# Mutating a minibinder against a DUF1311 protein

The starting design is an 81-residue helical minibinder that lays its first helix against a mostly helical surface of its target, a DUF1311 domain-containing protein from Euryhalocaulis.

Target sequence: MIEILALVLLIGGESQSGYDTLKTPSGADRTALADCLSAAREEGDAWQSCAGVVSDPCMDKPEGYTTVGMVACQARETALWDGYLNAWYRDARAALPGKTADDLRDVQRYWIEYRDAKCALPYAVFEGGTMAQPVAAGCMLEETASRALDLAGIVEMAGGDVEF

Starting design: MEFTEEQADIGLWLLYRFYRDAGRPNFPGADDMTDEDERKLIAALKRLKKRGALNPEKIAALRAVLEALAPDNPEILNALD

Predicted starting complex, target first:
């Protein structure tokens, strides 16, 4: 009994290490997302269709389709979209008049509160069931990607260039 | 209903992929799963299979889960074949 428990603990430690690796995007992941967005722009397709391009293949693999793995895989792509969001937010503010840039900052603060509240809702809906975790992580991915693309649109409206 | 850890993980993975990709909160095994929900789940399984997302071990785990959650829906199980 004690020996079986020790074996389980060793396996559990491996899971934590795998989570940290799995949630960290690679250079290949960054390229895959950038290439998807470039192709969508060239073809006139919706850029939102690129949400999932990193997380979906990640979740298809054995490490990625555990509950913790699905959270990690979606966080992996969210980190890339967060990079775009922050860069395009900065570009949009720089391209807008001071009052409008202040309004955009206020909108961004409201959006953060909205995102956090919305993406916490699955825990109440599923009453703590394990489904809440991947749904909440998916919410974060979708909200972050959608907001990043909204900000890209603002950069373009202000006469700026959007780079992937 | 007792699943192995792998069966539970893969079952949850399918339910999550169906929830997200079909745009509906209805889950397999609900008493009131509609004909449209069944068609969407079958289409999702076929798409995952065509994409190479389903290996033999995952298919075996999914069959056990789907038999337990949706025993009256043989068309869903047939999509794994």
């Amino acid at each position: 009994m004690i020996e079986i428990l020790a074996l389980v603990l060793l396996i559990g430690g491996e899971s934590q290490s795998g989570y940290d690796t799995l949630k960290t995007p690679s250079g290949a992941d960054r390229t895959a997302l950038a290439d998807c967005l470039s192709a969508a722009r060239e073809e006139g397709d919706a850029w939102q269709s690129c949400a999932g391009v990193v997380s979906d293949p990640c979740m298809d693999k054995p490490e990625g389709y555990t509950t913790v793995g699905m959270v990690a895989c979606q966080a992996r792509e969210t980190a890339l979209w967060d990079g775009y969001l922050n860069a395009w937010y900065r570009d949009a503010r720089a391209a807008l008049p001071g009052k409008t840039a202040d309004d955009l900052r206020d909108v961004q603060r409201y959006w953060i509160e909205y995102r956090d509240a919305k993406c916490a809702l699955p825990y109440a809906v599923f009453e703590g069931g394990t489904m809440a975790q991947p749904v909440a992580a998916g919410c974060m991915l979708e909200e972050t990607a959608s907001r990043a693309l909204d900000l890209a649109g603002i950069v373009e409206m202000a006469g700026g260039d959007v780079e992937f | 209903m007792e699943f192995t850890e792998e069966q539970a993980d893969i079952g949850l993975w399918l339910l999550y992929r169906f929830y997200r990709d079909a745009g509906r909160p209805n889950f397999p095994g609900a008493d009131d799963m509609t004909d449209e929900d069944e068609r969407k789940l079958i289409a999702a399984l076929k798409r995952l299979k065509k994409r190479g997302a389903l290996n033999p071990e995952k298919i075996a785990a999914l069959r056990a889960v789907l038999e337990a959650l949706a025993p009256d829906n043989p068309e869903i199980l047939n999509a794994l074949d």

The binder's Leu12, Trp13, Tyr16 and Tyr19 cover a patch built around target Met59, Met70 and Met131. Beside it, binder Arg17 and Arg20 form salt bridges with target Asp60 and Asp56, respectively. All structures and outcomes here come from computational predictions of the interface, not from measurements.

Each candidate mutates the parent sequence, meaning the best binder so far.

## 1. Positions 15 and 20

Q: What happens with isoleucine in place of Leu15 and lysine in place of Arg20?

A: Predicted affinity decreases. In the parent's first helix, Leu15 grazes target Met131 and Arg20 pairs with target Asp56. The candidate cannot be placed reliably, so its contacts are unknown. Lysine keeps the charge but may miss arginine's geometry, though either mutation could be responsible.

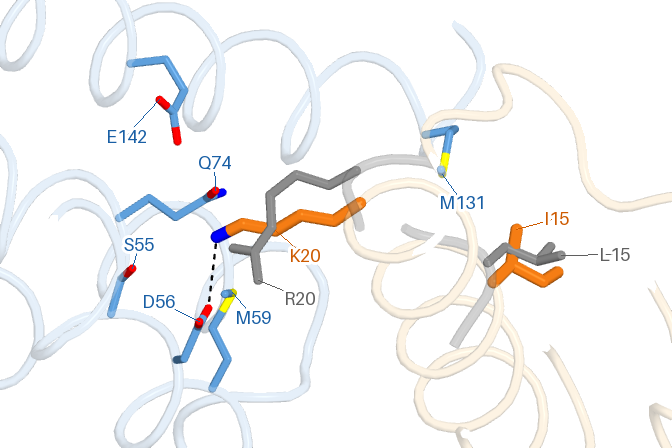
Binder Lys20 and Ile15 appear in orange and the old side chains in gray, with target residues including Asp56 and Met131 in blue. In every panel, a dashed line is a polar contact in that particular model; only those that persist from model to model count as bonds in the text.

## 2. Positions 12 and 27

Q: How does the binder fare with phenylalanine in place of Leu12 and tyrosine in place of Phe27?

A: It underperforms badly in silico. Leu12 normally nestles among target Thr67, Met70, Thr130 and Met131, while the binder's loop residue Phe27 meets target Phe126 and Met131. Added bulk may crowd either site, but no dependable arrangement emerges to confirm this.

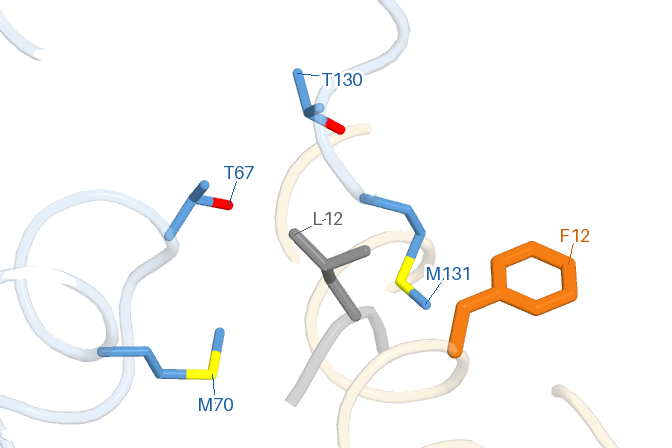
Phenylalanine in place of Leu12, near target Thr67, Met70, Thr130 and Met131.

## 3. Positions 9 and 16

Q: What follows from glutamate in place of Asp9 and phenylalanine in place of Tyr16?

A: The modelled interaction gets much weaker, and its geometry becomes uncertain. The parent's Asp9 touches target Thr66, and its Tyr16 lies among the methionines, hydrogen bonding to target Gln74. Phenylalanine lacks the hydroxyl for that bond, a plausible cost that cannot be separated from the other mutation.

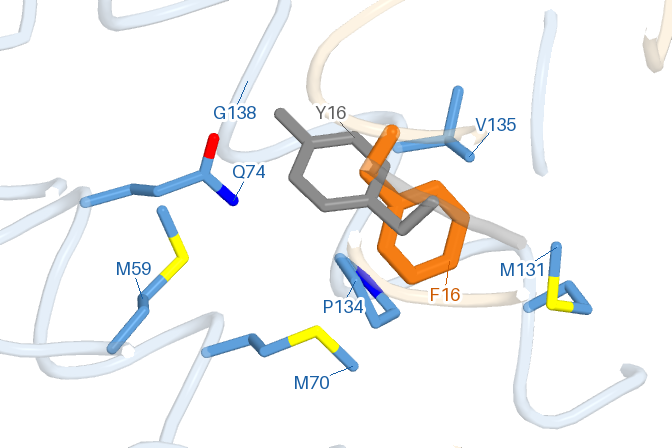
Phenylalanine in place of Tyr16, with target Gln74, Met59, Met70 and Met131.

## 4. Positions 20 and 27

Q: What about valine in place of Arg20 and methionine in place of Phe27?

A: This candidate is far inferior by the score and has no trustworthy placement. Valine cannot reproduce the salt bridge to target Asp56, and methionine removes the ring that met target Phe126 and Met131. Either loss could matter.

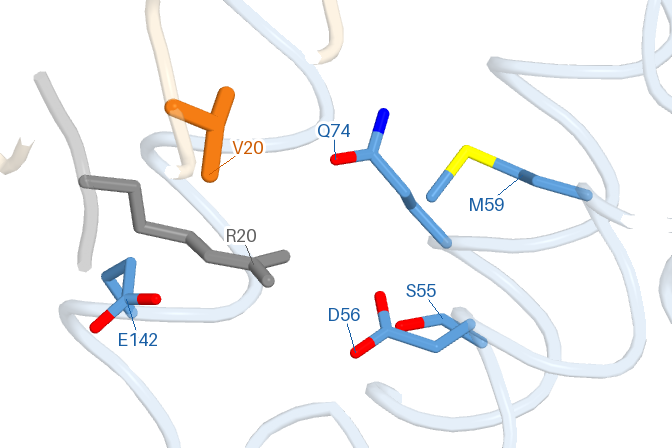
Valine in place of Arg20, with target Ser55, Asp56 and Met59.

## 5. Positions 12 and 27

Q: What results from phenylalanine in place of Leu12 together with serine in place of Phe27?

A: Predicted affinity decreases, so the starting design remains the parent sequence. Both original residues touch target Met131, and their replacements cannot be located with confidence. The drop is milder than in candidate 2, which differs only in having tyrosine at position 27; the contacts do not explain why.

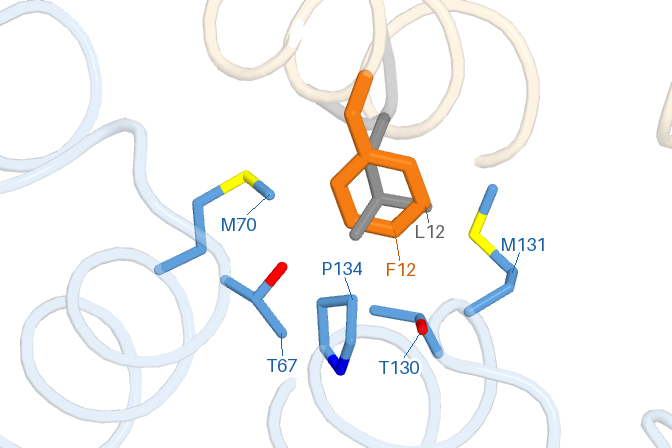
Phenylalanine in place of Leu12, beside target Thr67, Met70, Met131 and Pro134.

## 6. Positions 5, 10 and 17

Q: What is the effect of aspartate in place of Glu5, leucine in place of Ile10 and leucine in place of Arg17?

A: The modelled interaction gets stronger, and this candidate becomes the parent sequence. Along the first helix, position 5 still makes no lasting contact, Leu10 rests on target Tyr65 as isoleucine did, and Leu17 gives up the salt bridge to target Asp60.

Binder Glu6 and Asp9 now also meet target Tyr65, with Glu6 forming a hydrogen bond. Meanwhile, binder Trp13 and Lys58 lose their hydrogen bonds to the target backbone. A closer fit around Tyr65 may outweigh the losses, though no single mutation can take the credit.

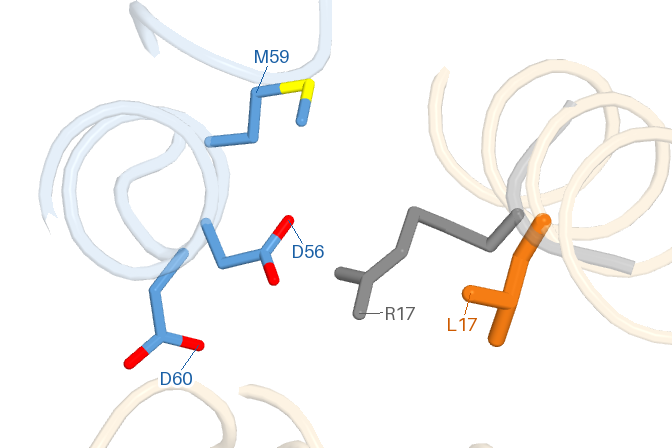
Leucine in place of Arg17, with target Asp56, Met59 and Asp60.

## 7. Positions 10 and 12

Q: How does the new parent respond to isoleucine in place of Leu10 and phenylalanine in place of Leu12?

A: Predicted affinity decreases sharply, with no clear bound arrangement. Isoleucine already sat against target Tyr65 in the starting design. Suspicion therefore falls more on the rigid ring at position 12, which may not fit leucine's space beside target Thr67 and Met70.

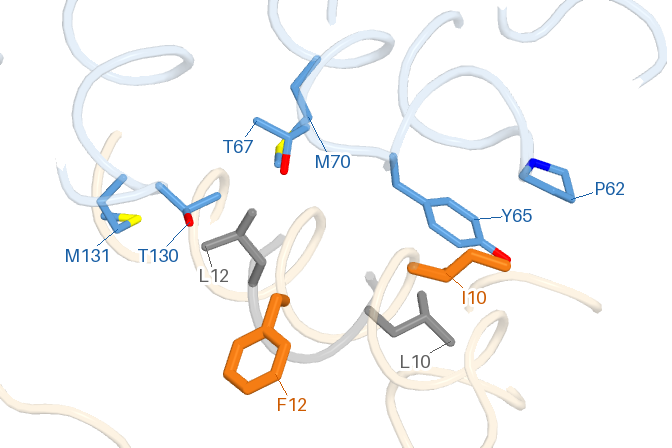
Binder mutations Phe12 and Ile10, overlaid on the parent's pose, with target Tyr65, Thr67, Met70 and Met131.

## 8. Positions 6 and 19

Q: What comes of arginine in place of Glu6 and histidine in place of Tyr19?

A: The candidate heavily underperforms in silico, and its position is unresolved. In the parent, Glu6 hydrogen bonds to target Tyr65, and Tyr19 covers target Met131 and Val135. Reversing the charge could upset the former contact, while a smaller, more polar ring could weaken the latter.

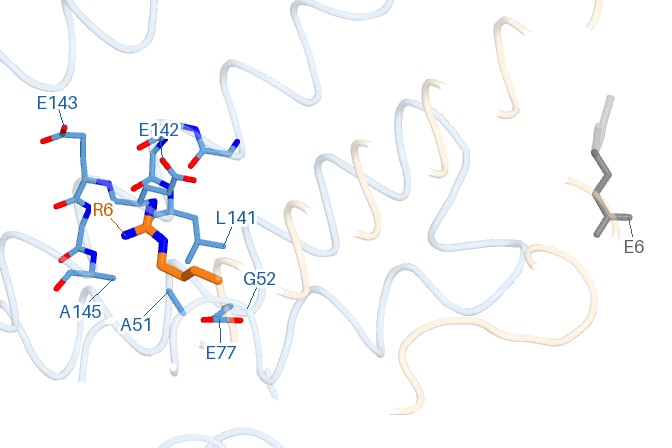
Arginine in place of Glu6, with target residues including Ala51, Glu77 and Glu142.

## 9. Positions 44 and 59

Q: What happens with valine in place of Ala44 and threonine in place of Ile59?

A: Predicted affinity increases, and both mutations are carried forward. These positions, in the binder's second and third helices, make no persistent target contact before or after.

Elsewhere, binder Trp13 regains its hydrogen bond to the backbone of target Met59 and leans on target Asp60. Binder Arg51 trades hydrogen bonds with the backbone of target Ser49 and Gly52 for a salt bridge to Asp60, and binder Leu48 leaves target Asp56. The benefit is probably indirect, perhaps through a shift in how the helices settle.

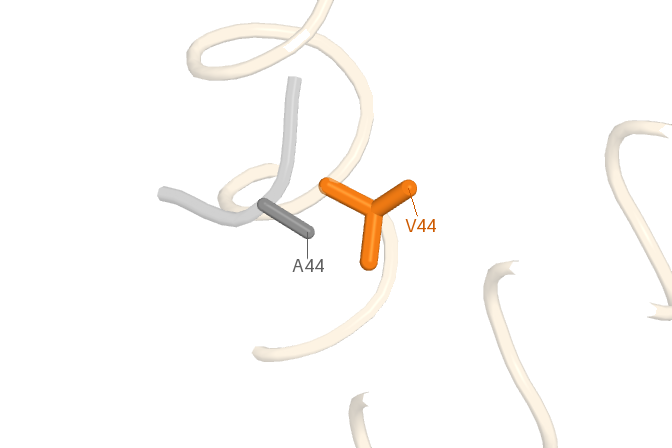
Valine in place of Ala44, with no target residue near enough to draw.

## 10. Positions 12 and 51

Q: How does a candidate with phenylalanine in place of Leu12 and asparagine in place of Arg51 compare?

A: It is far inferior by the score, with no reliable geometry. The parent's Arg51 reaches from the second helix to target Asp56 and Asp60, forming salt bridges that short, neutral asparagine cannot make. Phenylalanine may again crowd the site by target Met70.

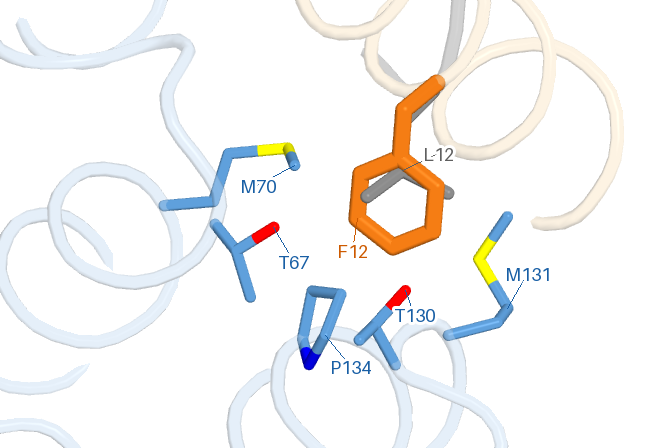
Phenylalanine in place of Leu12, among target Thr67, Met70, Thr130 and Met131.

## 11. Positions 16 and 20

Q: What about alanine in place of Tyr16 and glutamine in place of Arg20?

A: The modelled interaction gets far weaker. The new contacts are uncertain, but alanine removes both the ring that covered the target methionines and the hydroxyl that bonded to target Gln74. Glutamine also lacks the charge that complemented target Asp56.

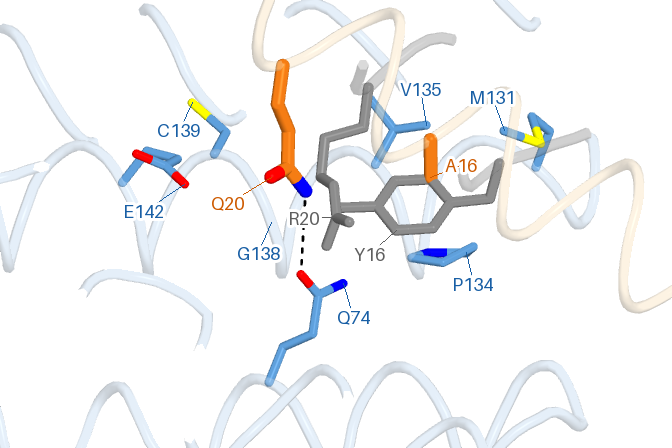
Binder mutations Ala16 and Gln20, with target Gln74, Met131, Pro134 and Val135.

## 12. Positions 16 and 27

Q: What follows from aspartate in place of Tyr16 and tyrosine in place of Phe27?

A: Predicted affinity decreases steeply, leaving no convincing placement. Binder Phe27 has no consistent target contact in this parent, so position 16 is the likelier cause. A short, charged side chain should be ill suited to tyrosine's largely nonpolar site by target Met70, Pro134 and Val135.

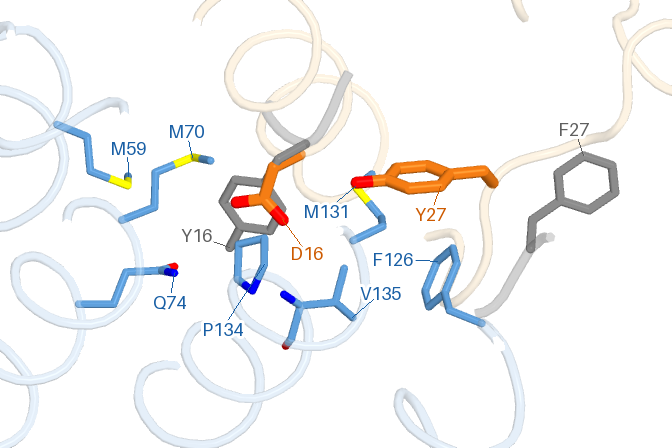
Binder mutations Asp16 and Tyr27, overlaid on the parent's pose, with target Met70, Gln74, Phe126 and Met131.

## 13. Positions 26, 47 and 53

Q: What results from methionine in place of Asn26, isoleucine in place of Arg47 and valine in place of Ala53?

A: The candidate underperforms by a wide margin in silico and cannot be positioned securely. In the parent's loops, Asn26 has no regular target partner and Ala53 sits against target Asp60, where valine may be too large. Isoleucine also removes the charge behind Arg47's salt bridge from the second helix to target Asp56.

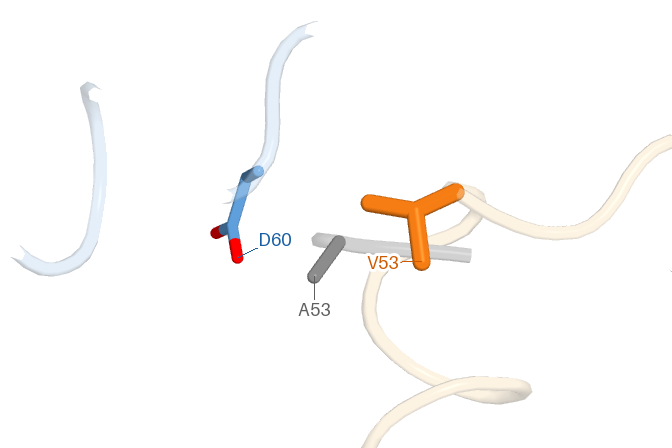
Valine in place of Ala53, beside target Asp60.

## 14. Positions 6, 16 and 25

Q: What is the effect of proline in place of Glu6, isoleucine in place of Tyr16 and arginine in place of Pro25?

A: The result is greatly inferior by the score, and its contacts are undetermined. The side chains that hydrogen bonded to target Tyr65 and Gln74 are gone, and proline may distort the first helix. Binder Pro25 only brushed target Phe126, though it may have helped shape its loop.

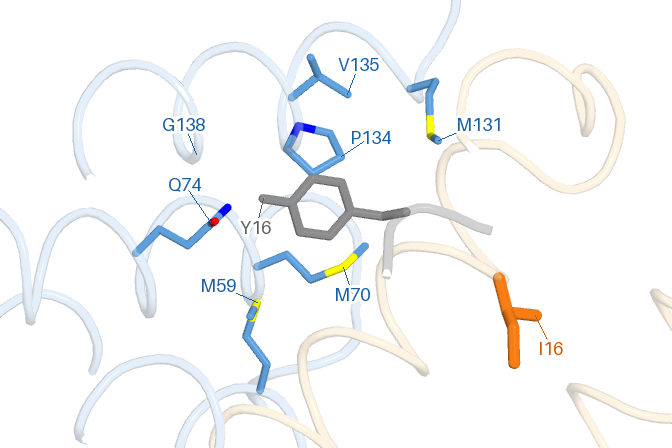
Isoleucine in place of Tyr16, overlaid on the parent's pose, with target Met59, Met70, Gln74 and Met131.

## 15. Positions 12 and 15

Q: How does the binder fare with glutamate in place of Leu12 and phenylalanine in place of Leu15?

A: It outperforms the parent sequence in silico and replaces it. Glu12 loses leucine's contact with target Met131 but still lies against target Thr67 and Met70, and it adds hydrogen bonds to Thr67 and Thr130. Its flexible stem and carboxylate seem well matched to this partly polar site. Phe15 only skims target Met131, where leucine sat more firmly. The contacts point to Glu12, but neither mutation is tested alone.

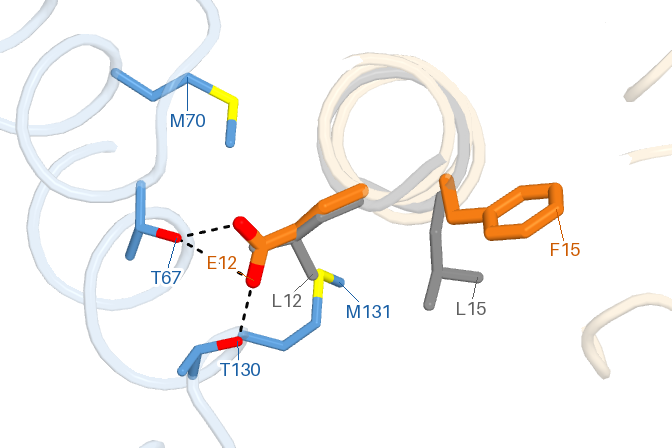
Binder mutations Glu12 and Phe15, with target Thr67, Met70, Thr130 and Met131.

## 16. Positions 20 and 53

Q: What comes of histidine in place of Arg20 and phenylalanine in place of Ala53?

A: The modelled interaction gets much weaker, with no settled arrangement. Histidine, shorter and mostly neutral, is unlikely to preserve arginine's salt bridge to target Asp56. Phenylalanine may also clash where alanine fitted against target Asp60.

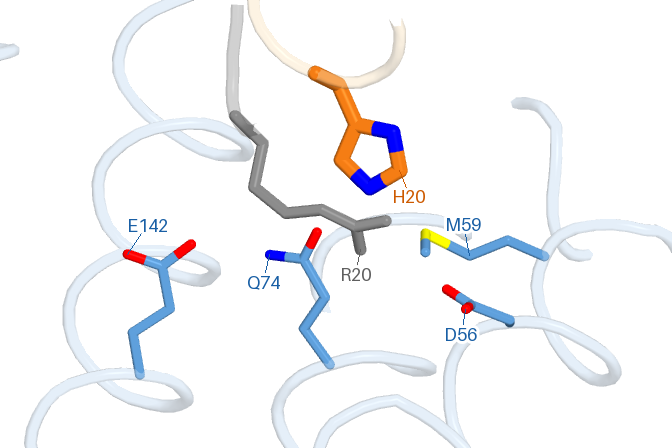
Histidine in place of Arg20, with target Asp56, Met59, Gln74 and Glu142.

## What this target wants

The best design is candidate 15, which also carries the mutations of candidates 6 and 9. Its predicted affinity is far above the starting design's, and its interface is modelled with confidence.

Final design: MEFTDEQADLGEWLFYLFYRDAGRPNFPGADDMTDEDERKLIAVLKRLKKRGALNPEKTAALRAVLEALAPDNPEILNALD

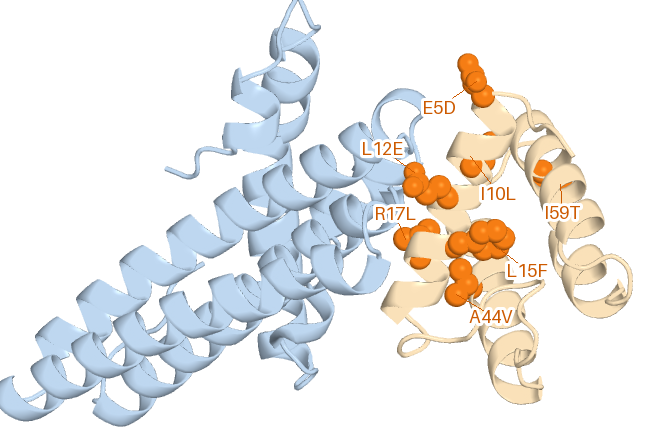
The final complex, with the target in pale blue, the binder in pale orange and side chains that differ from the start as orange spheres.

The predictions favor a helix that presents aromatic side chains to the target's methionine-rich patch. Binder Trp13, Tyr16 and Tyr19 do this, supported by Phe27, while Trp13 hydrogen bonds to the backbone of target Met59 and Tyr16 to target Gln74. Binder Glu6, Asp9, Leu10 and Lys58 join Trp13 around target Tyr65.

At the edges, they favor matched polar groups: glutamate at binder position 12 for target Thr67 and Thr130, and arginines at binder positions 20 and 51 for the acidic patch of target Asp56 and Asp60. A small residue appears to suit binder position 53, and Arg17's salt bridge can be given up.

The predictions disfavor candidates that put phenylalanine at position 12, replace Tyr16 or Arg20, or enlarge Ala53. Each of those mutations comes with others, so these lessons rest on recurring patterns rather than isolated effects.